Researcher: The nanobody covers a helical patch and the neighbouring tail at the C-terminal end of a putative acetyltransferase from Bdellovibrio.

Target sequence: MKVENRLNDKFVLAIPGAGEGVLSYRRGRNNALDLYSTVVPEAARGQNLGDKLVRAALDFAKQEGVKVIPTCPYVAHWFSKHPEESGMLL

Starting nanobody: QLQLVESGGGLVQAGGSMRLSCAASGSISGYVMGWHRQAPGKQRELVAAINDKGTYPDDSVKGRFTISRDNTKNTVYLQMNSLKVEDTAVYYCARIGFGYGLRRYWGQGTQVTVSS

Predicted complex (target, then binder):
């Protein structure tokens, strides 16, 4: 399944039979992606949806040459488990 | 308020070695710690990170630089070997915070200058 980027609003991952995972963002300081809310349907938990959403946001940030701000607690925790991506943090 | 103080920088000839230290005024156990660097006119980049699971050097320094820590001394180290002129930068220590009100702490930096 493929993550959709609704520009300047959110990353969306639709899950057949379970709804959608959403990672909402806005532009912050230095045009960084401020990743401020992550919502994953209860029925879809355990399918690594949050990981897929965060990685899509990082790919987009890399393409734009910008950093990210891990405002959402889920995203902050994700970076604690993926230190190799710490260079993407503003 | 956590403070991070880097030391050990200076002038070194290419091919040489240098060890940086980062003394934290509080606990580093359970956190992601990292060394970053910024050369003039360039964006700050990750050099190496460390957590409870292991170490994560950037590809540009893999095999030459080693990050380590001593949680009892609240200190993070960067051993830099086979130094190149392109390693010249200000090196910063960082601690990544967790939870609401996410806070990263940065040191003031230590200059590393590699001469040919």
């Amino acid at each position: 399944m493929k993550v959709e980027n609704r520009l300047n609003d959110k990353f969306v991952l639709a899950i057949p039979g379970a709804g959608e995972g959403v990672l909402s963002y806005r532009r912050g300081r230095n045009n960084a992606l401020d990743l401020y809310s992550t919502v994953v349907p209860e029925a879809a938990r355990g399918q690594n949806l949050g990981d897929k959403l965060v990685r899509a946001a990082l790919d987009f940030a890399k393409q734009e040459g910008v950093k990210v701000i891990p405002t959402c607690p889920y995203v902050a925790h994700w970076f604690s488990k993926h230190p190799e991506e710490s260079g993407m943090l503003l | 308020q956590l403070q991070l103080v880097e030391s050990g920088g200076g002038l070194v000839q290419a091919g040489g070695s240098m060890r940086l230290s980062c003394a934290a005024s509080g606990s580093i156990s359970g956190y992601v710690m990292g060394w970053h660097r910024q050369a003039p006119g360039k964006q700050r980049e990750l050099v190496a990170a460390i957590n409870d699971k292991g170490t994560y050097p950037d590809d540009s320094v893999k095999g030459r630089f080693t990050i380590s820590r001593d949680n009892t001394k609240n200190t993070v180290y960067l051993q830099m070997n086979s130094l190149k002129v392109e390693d010249t930068a200000v090196y910063y220590c960082a601690r990544i915070g967790f939870g609401y009100g996410l806070r990263r702490y940065w040191g003031q930096g230590t200059q590393v200058t590699v001469s040919s």

Numbering is sequential along each chain, with no antibody scheme. What is our evidence?

Modeller: The structures and outcomes all come from a prediction model, and none is measured. Each nanobody mutant is compared with the baseline, the best design so far.

Researcher: Consider F to T at position 98 and R to H at 104, both in CDR3. F98 touches target S80, while R104 rests on target L89 and hydrogen-bonds to the backbone of L89 and L90. Does this raise, lower or preserve predicted binding?

Modeller: It lowers it. No reliable pose emerges, so the new contacts are unknown. Both side chains shrink and may fall short of the target.

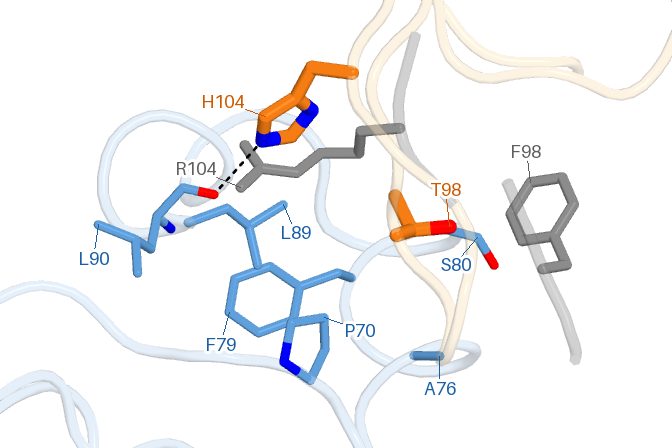
F to T at 98 and R to H at 104, with old side chains gray, new ones orange, and target residues including S80, L89 and L90 blue. Here and below, any dashes link polar atoms that lie close in one sampled model; the discussion ignores those that don't recur across predictions.

Researcher: Which direction does predicted binding move with Y to F at position 56 and R to F at 104? Y56, in CDR2, lies against target P83 and E84, and R104 holds the target's tail.

Modeller: Downward, with no dependable pose. Both side chains lose their ability to hydrogen-bond, which may matter.

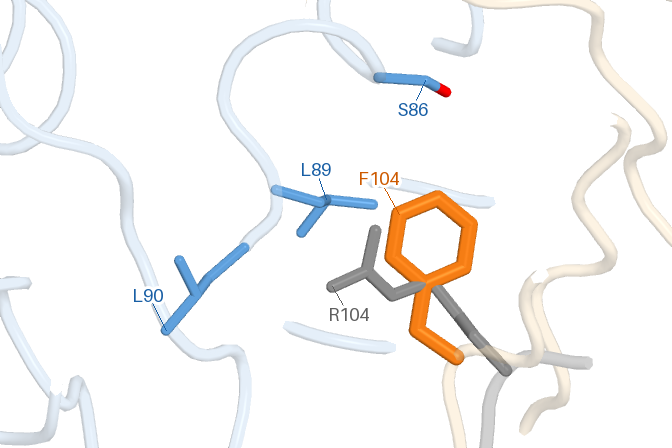
R to F at 104, with target S86, L89 and L90.

Researcher: Assume I to V at position 28 and V to I at 32, in CDR1. I28 has no stable target contact, and V32 touches target P83. Is binding predicted to drop?

Modeller: No, it's predicted to rise greatly, and this mutant becomes the baseline. V28 makes no lasting contact either, while I32 reaches target S80 as well as P83. Its extra carbon plausibly fills a gap against the helical surface, though neither mutation is tested alone.

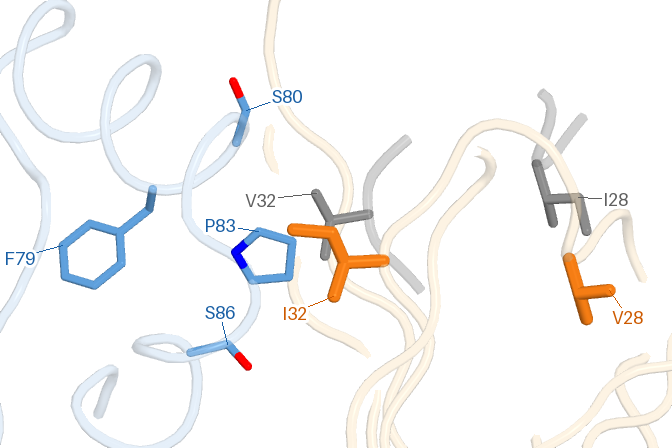
V to I at 32 and I to V at 28, with target S80 and P83.

Researcher: Consider I to Y at position 96, where the CDR3 isoleucine meets target L89. Does it raise, lower or preserve predicted binding?

Modeller: It lowers it sharply, leaving the placement uncertain. A bulky phenol ring probably fits poorly where two aliphatic side chains meet.

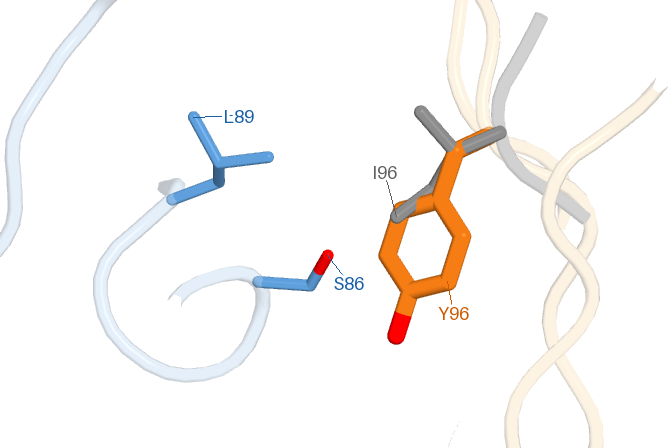
I to Y at 96, with target S86 and L89.

Researcher: Which way does modelled binding move with N to I at position 51 and Y to N at 56? N51 now only grazes target P83, while Y56 covers P83 and E84.

Modeller: Far downward, without a settled pose. Aromatic rings stack well on proline, so losing the tyrosine is one possible cause.

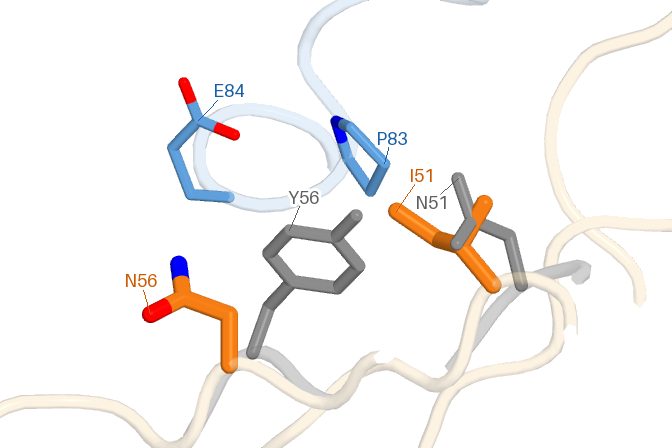
N to I at 51 and Y to N at 56, overlaid on the baseline pose by target P83 and E84.

Researcher: Assume A to Q at position 49 and F to I at 98. A49 sits against target P83, and F98 against target S80. Is binding predicted to drop?

Modeller: Yes, steeply, and the new contacts are unresolved. Glutamine may crowd the proline, or isoleucine may cover less of the helix.

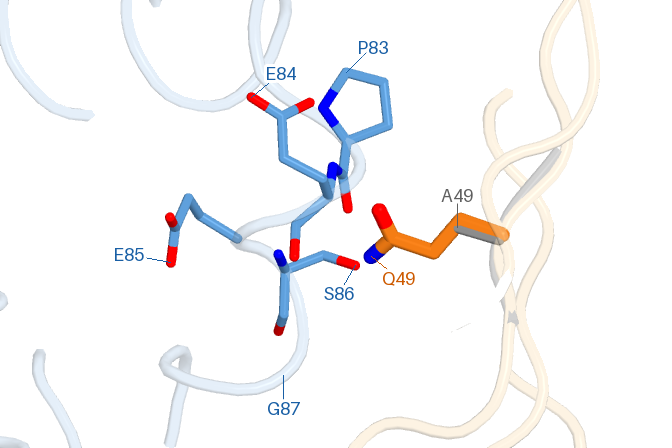
A to Q at 49, overlaid on the baseline pose by target P83, E84 and S86.

Researcher: Consider I to P at position 32 and Y to W at 56. Both old residues touch target P83, with I32 also on S80 and Y56 on E84. Is predicted binding raised, lowered or preserved?

Modeller: Greatly lowered, with no trustworthy pose. Proline could distort the binder's backbone, and tryptophan could be too broad.

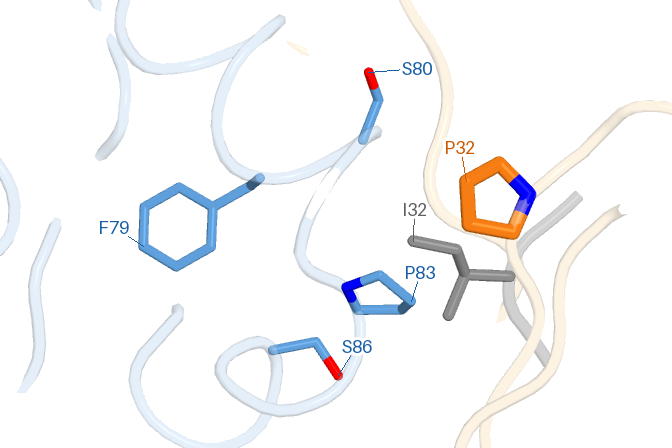
I to P at 32, with target S80 and P83.

Researcher: Where does predicted binding go with I to F at position 32 and R to A at 104? I32 spans target S80 and P83. In this baseline, R104 simply leans on target L89.

Modeller: Far down, and the model cannot place the binder reliably. The ring may overfill one site while alanine leaves the other bare.

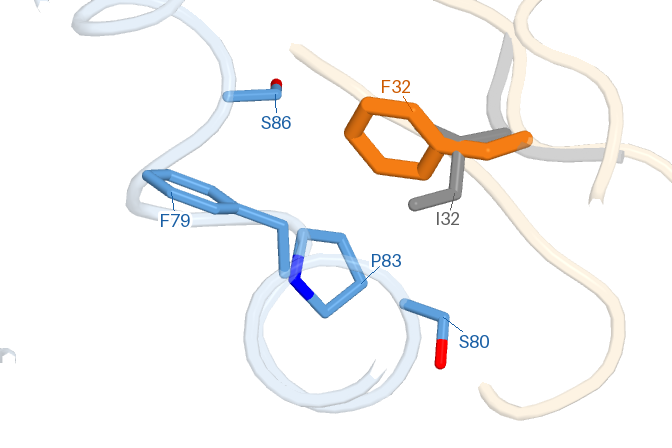
I to F at 32, overlaid on the baseline pose by target S80 and P83.

Researcher: Assume Y to I at position 56 and I to G at 96, replacing the ring on target P83 and E84 and a partner of target L89. Is binding predicted to drop?

Modeller: Yes, heavily, with no clear docking. Glycine has no side chain to offer the leucine, and the missing ring may add to the loss.

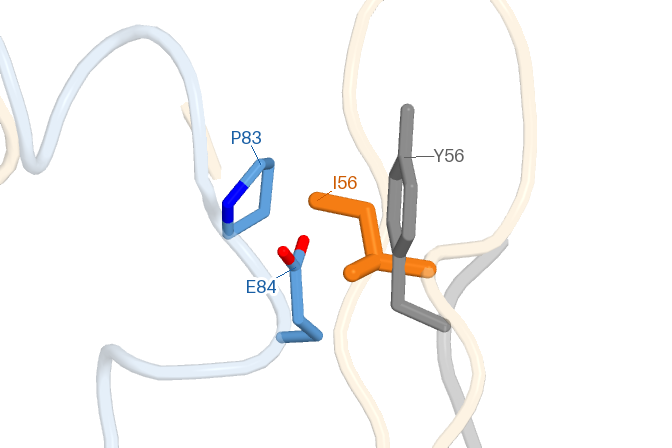
Y to I at 56, overlaid on the baseline pose by target P83 and E84.

Researcher: Consider F to M at position 98 and R to Y at 104, which currently touch target S80 and L89 respectively. Does predicted binding rise, fall or hold?

Modeller: It falls a long way, and the pose is uncertain. Methionine lacks a flat face, and tyrosine may be too rigid beside the target's tail.

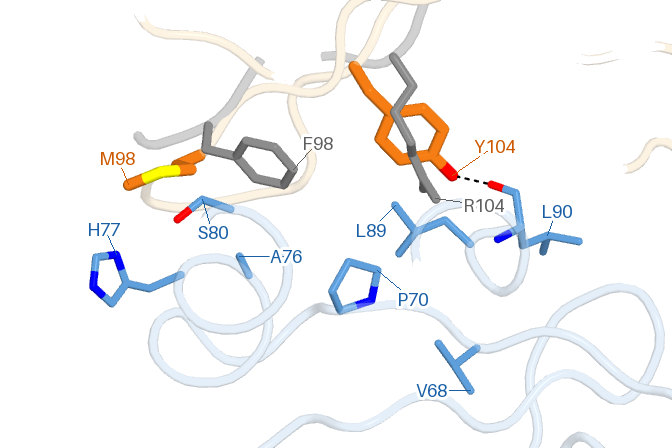
F to M at 98 and R to Y at 104, with target A76, S80 and L89.

Researcher: Which direction does computed binding take with I to T at position 32 and Y to V at 56? Together the old residues cover target S80, P83 and E84.

Modeller: Sharply downward, with no firm placement. Two smaller side chains probably leave the target's proline less buried.

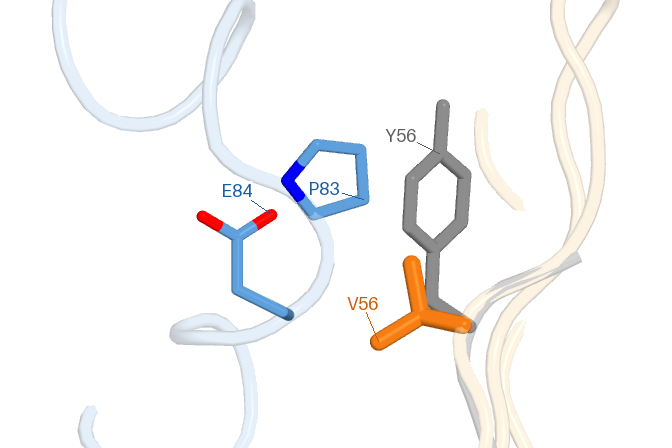
Y to V at 56, overlaid on the baseline pose by target P83 and E84.

Researcher: Assume I to S at position 32 and I to P at 96. The first isoleucine meets target S80 and P83, the second target L89. Is binding predicted to drop?

Modeller: Yes, by a wide margin, and no convincing complex forms. Both sites lose nonpolar surface, and proline may also bend the base of CDR3.

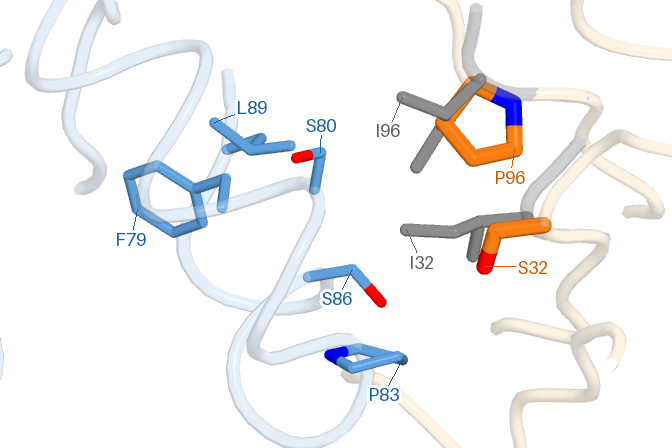
I to S at 32 and I to P at 96, overlaid on the baseline pose by target S80, P83 and L89.

Researcher: Consider Y to M at position 56, beside target P83 and E84, and R to E at 104, beside target L89. Does this raise, lower or preserve predicted binding?

Modeller: It lowers it severely, leaving no contacts to trust. The ring is gone, and glutamate may be unwelcome near the target's terminal carboxylate.

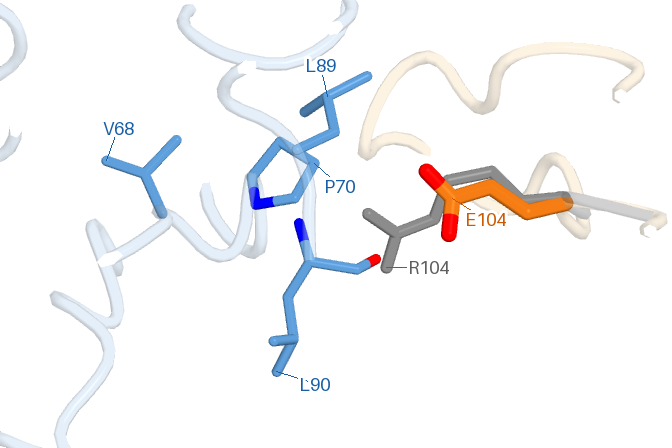
R to E at 104, overlaid on the baseline pose by target L89 and L90.

Researcher: Which way does predicted binding move with I to F at position 32 and F to I at 98? Both old residues touch target S80, and I32 also meets P83.

Modeller: Far downward, with the pose in doubt. The swap preserves composition, which suggests that shape at each site matters beyond overall hydrophobicity.

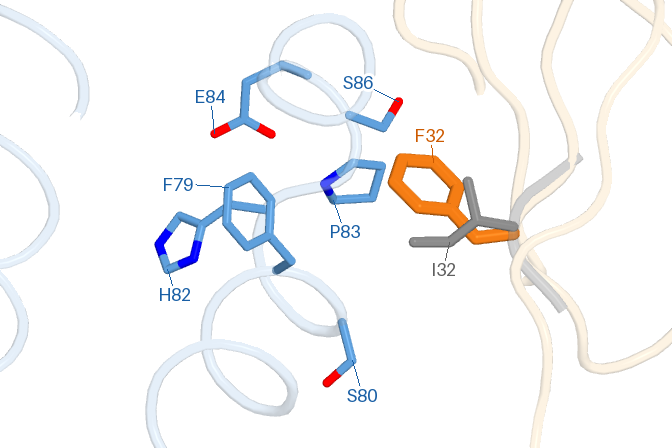
I to F at 32, overlaid on the baseline pose by target F79, S80 and P83.

Researcher: Assume Y to F at position 56, on target P83 and E84, and R to D at 104, on target L89. Is binding predicted to drop?

Modeller: Yes, strongly, and the arrangement is unresolved. Short, charged aspartate seems a poor partner for leucine, though the lost hydroxyl may also count.

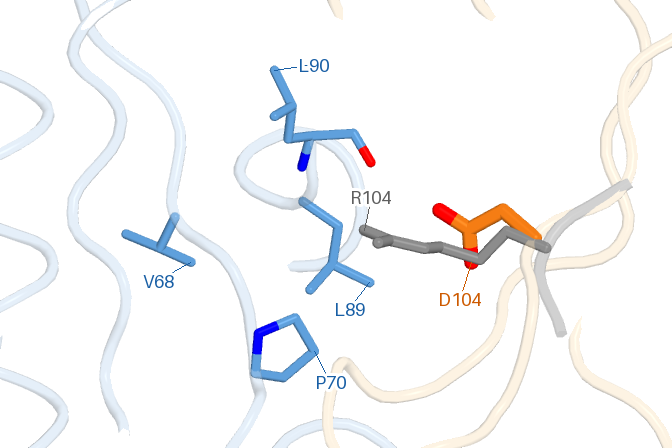
R to D at 104, overlaid on the baseline pose by target L89 and L90.

Researcher: Consider A to V at position 49 and R to M at 104, where the old residues contact target P83 and L89 respectively. Is predicted binding raised, lowered or preserved?

Modeller: Much lowered, with no reliable pose to separate the two effects. Valine may be too large for the space that alanine occupies.

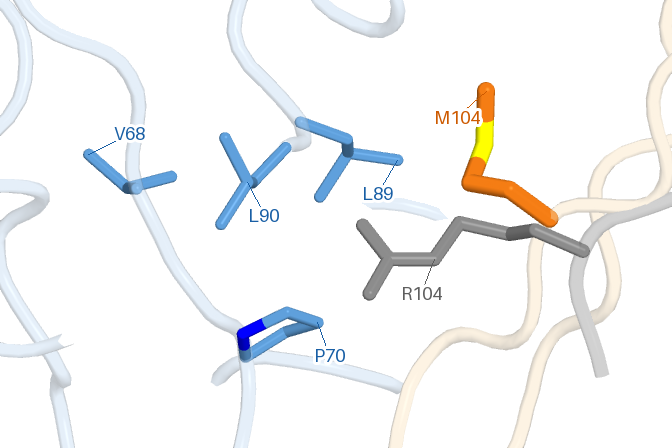
R to M at 104, overlaid on the baseline pose by target P70, L89 and L90.

Researcher: Which direction does predicted binding move with K to D at position 53 and R to Q at 104? K53, in CDR2, has no persistent target contact, and R104 rests on target L89.

Modeller: Upward, so both mutations join the baseline. Q104 hydrogen-bonds to the backbone of target L90, while D53 has no regular partner. An amide suits exposed backbone, but the gain could come from either mutation.

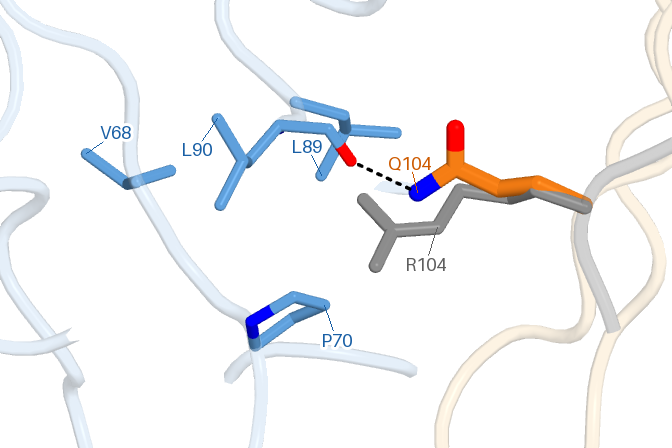
R to Q at 104, with target L89 and L90.

Researcher: Assume Q to M at position 104, replacing the amide that bonds to target L90. Is binding predicted to drop?

Modeller: No, it's predicted to rise, and the mutation is kept. M104 lies against target L89. Binder F98 gains contact with target A76 and F79, while binder L102 leaves A76. A flexible nonpolar chain probably suits the leucine, and the repacking may help too. This points to V49 as the problem in the earlier methionine mutant, although position 53 also differs.

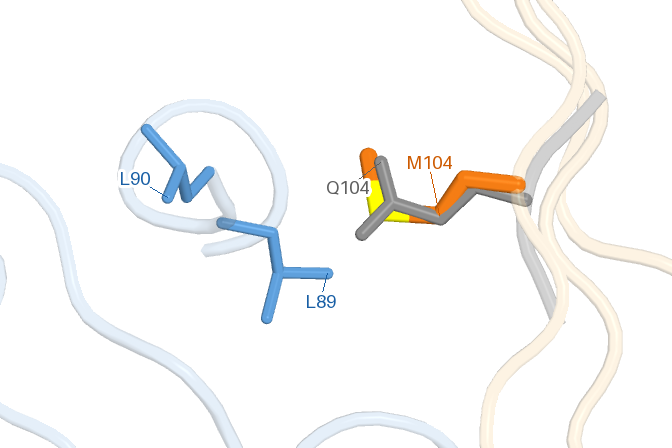
Q to M at 104, with target L89 and L90.

Researcher: Which design is best overall?

Modeller: This one, carrying V28, I32, D53 and M104. It is predicted to bind far better than the start, with a confidently modelled interface.

Final sequence: QLQLVESGGGLVQAGGSMRLSCAASGSVSGYIMGWHRQAPGKQRELVAAINDDGTYPDDSVKGRFTISRDNTKNTVYLQMNSLKVEDTAVYYCARIGFGYGLRMYWGQGTQVTVSS

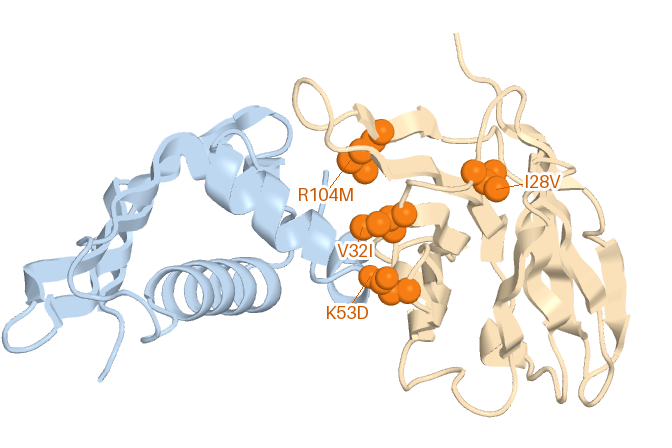
The final complex, with the target pale blue, the binder pale orange and the changed side chains as orange spheres.

Researcher: What does this target want from a binder?

Modeller: The predictions favor close, mostly nonpolar packing around target P83 and L89. Around the proline, the binder supplies a medium branched chain at 32, a small alanine at 49 and a tyrosine at 56. Around the leucine, it supplies aliphatic I96 and L102 and flexible M104, while its aromatic F98 covers target A76, F79 and S80.

In the binder's framework, L46 touches target E84, Q43 hydrogen-bonds to target G65, and R44 to target K67 and L89, despite sharing K67's positive charge. No mutant tests these three.

The predictions argue against tyrosine at 96. Less certainly, because the mutations come in pairs, they disfavor enlarging 49, replacing Y56 or F98, putting small or aromatic residues at 32, proline at 32 or 96, glycine at 96, and acids or rings at 104.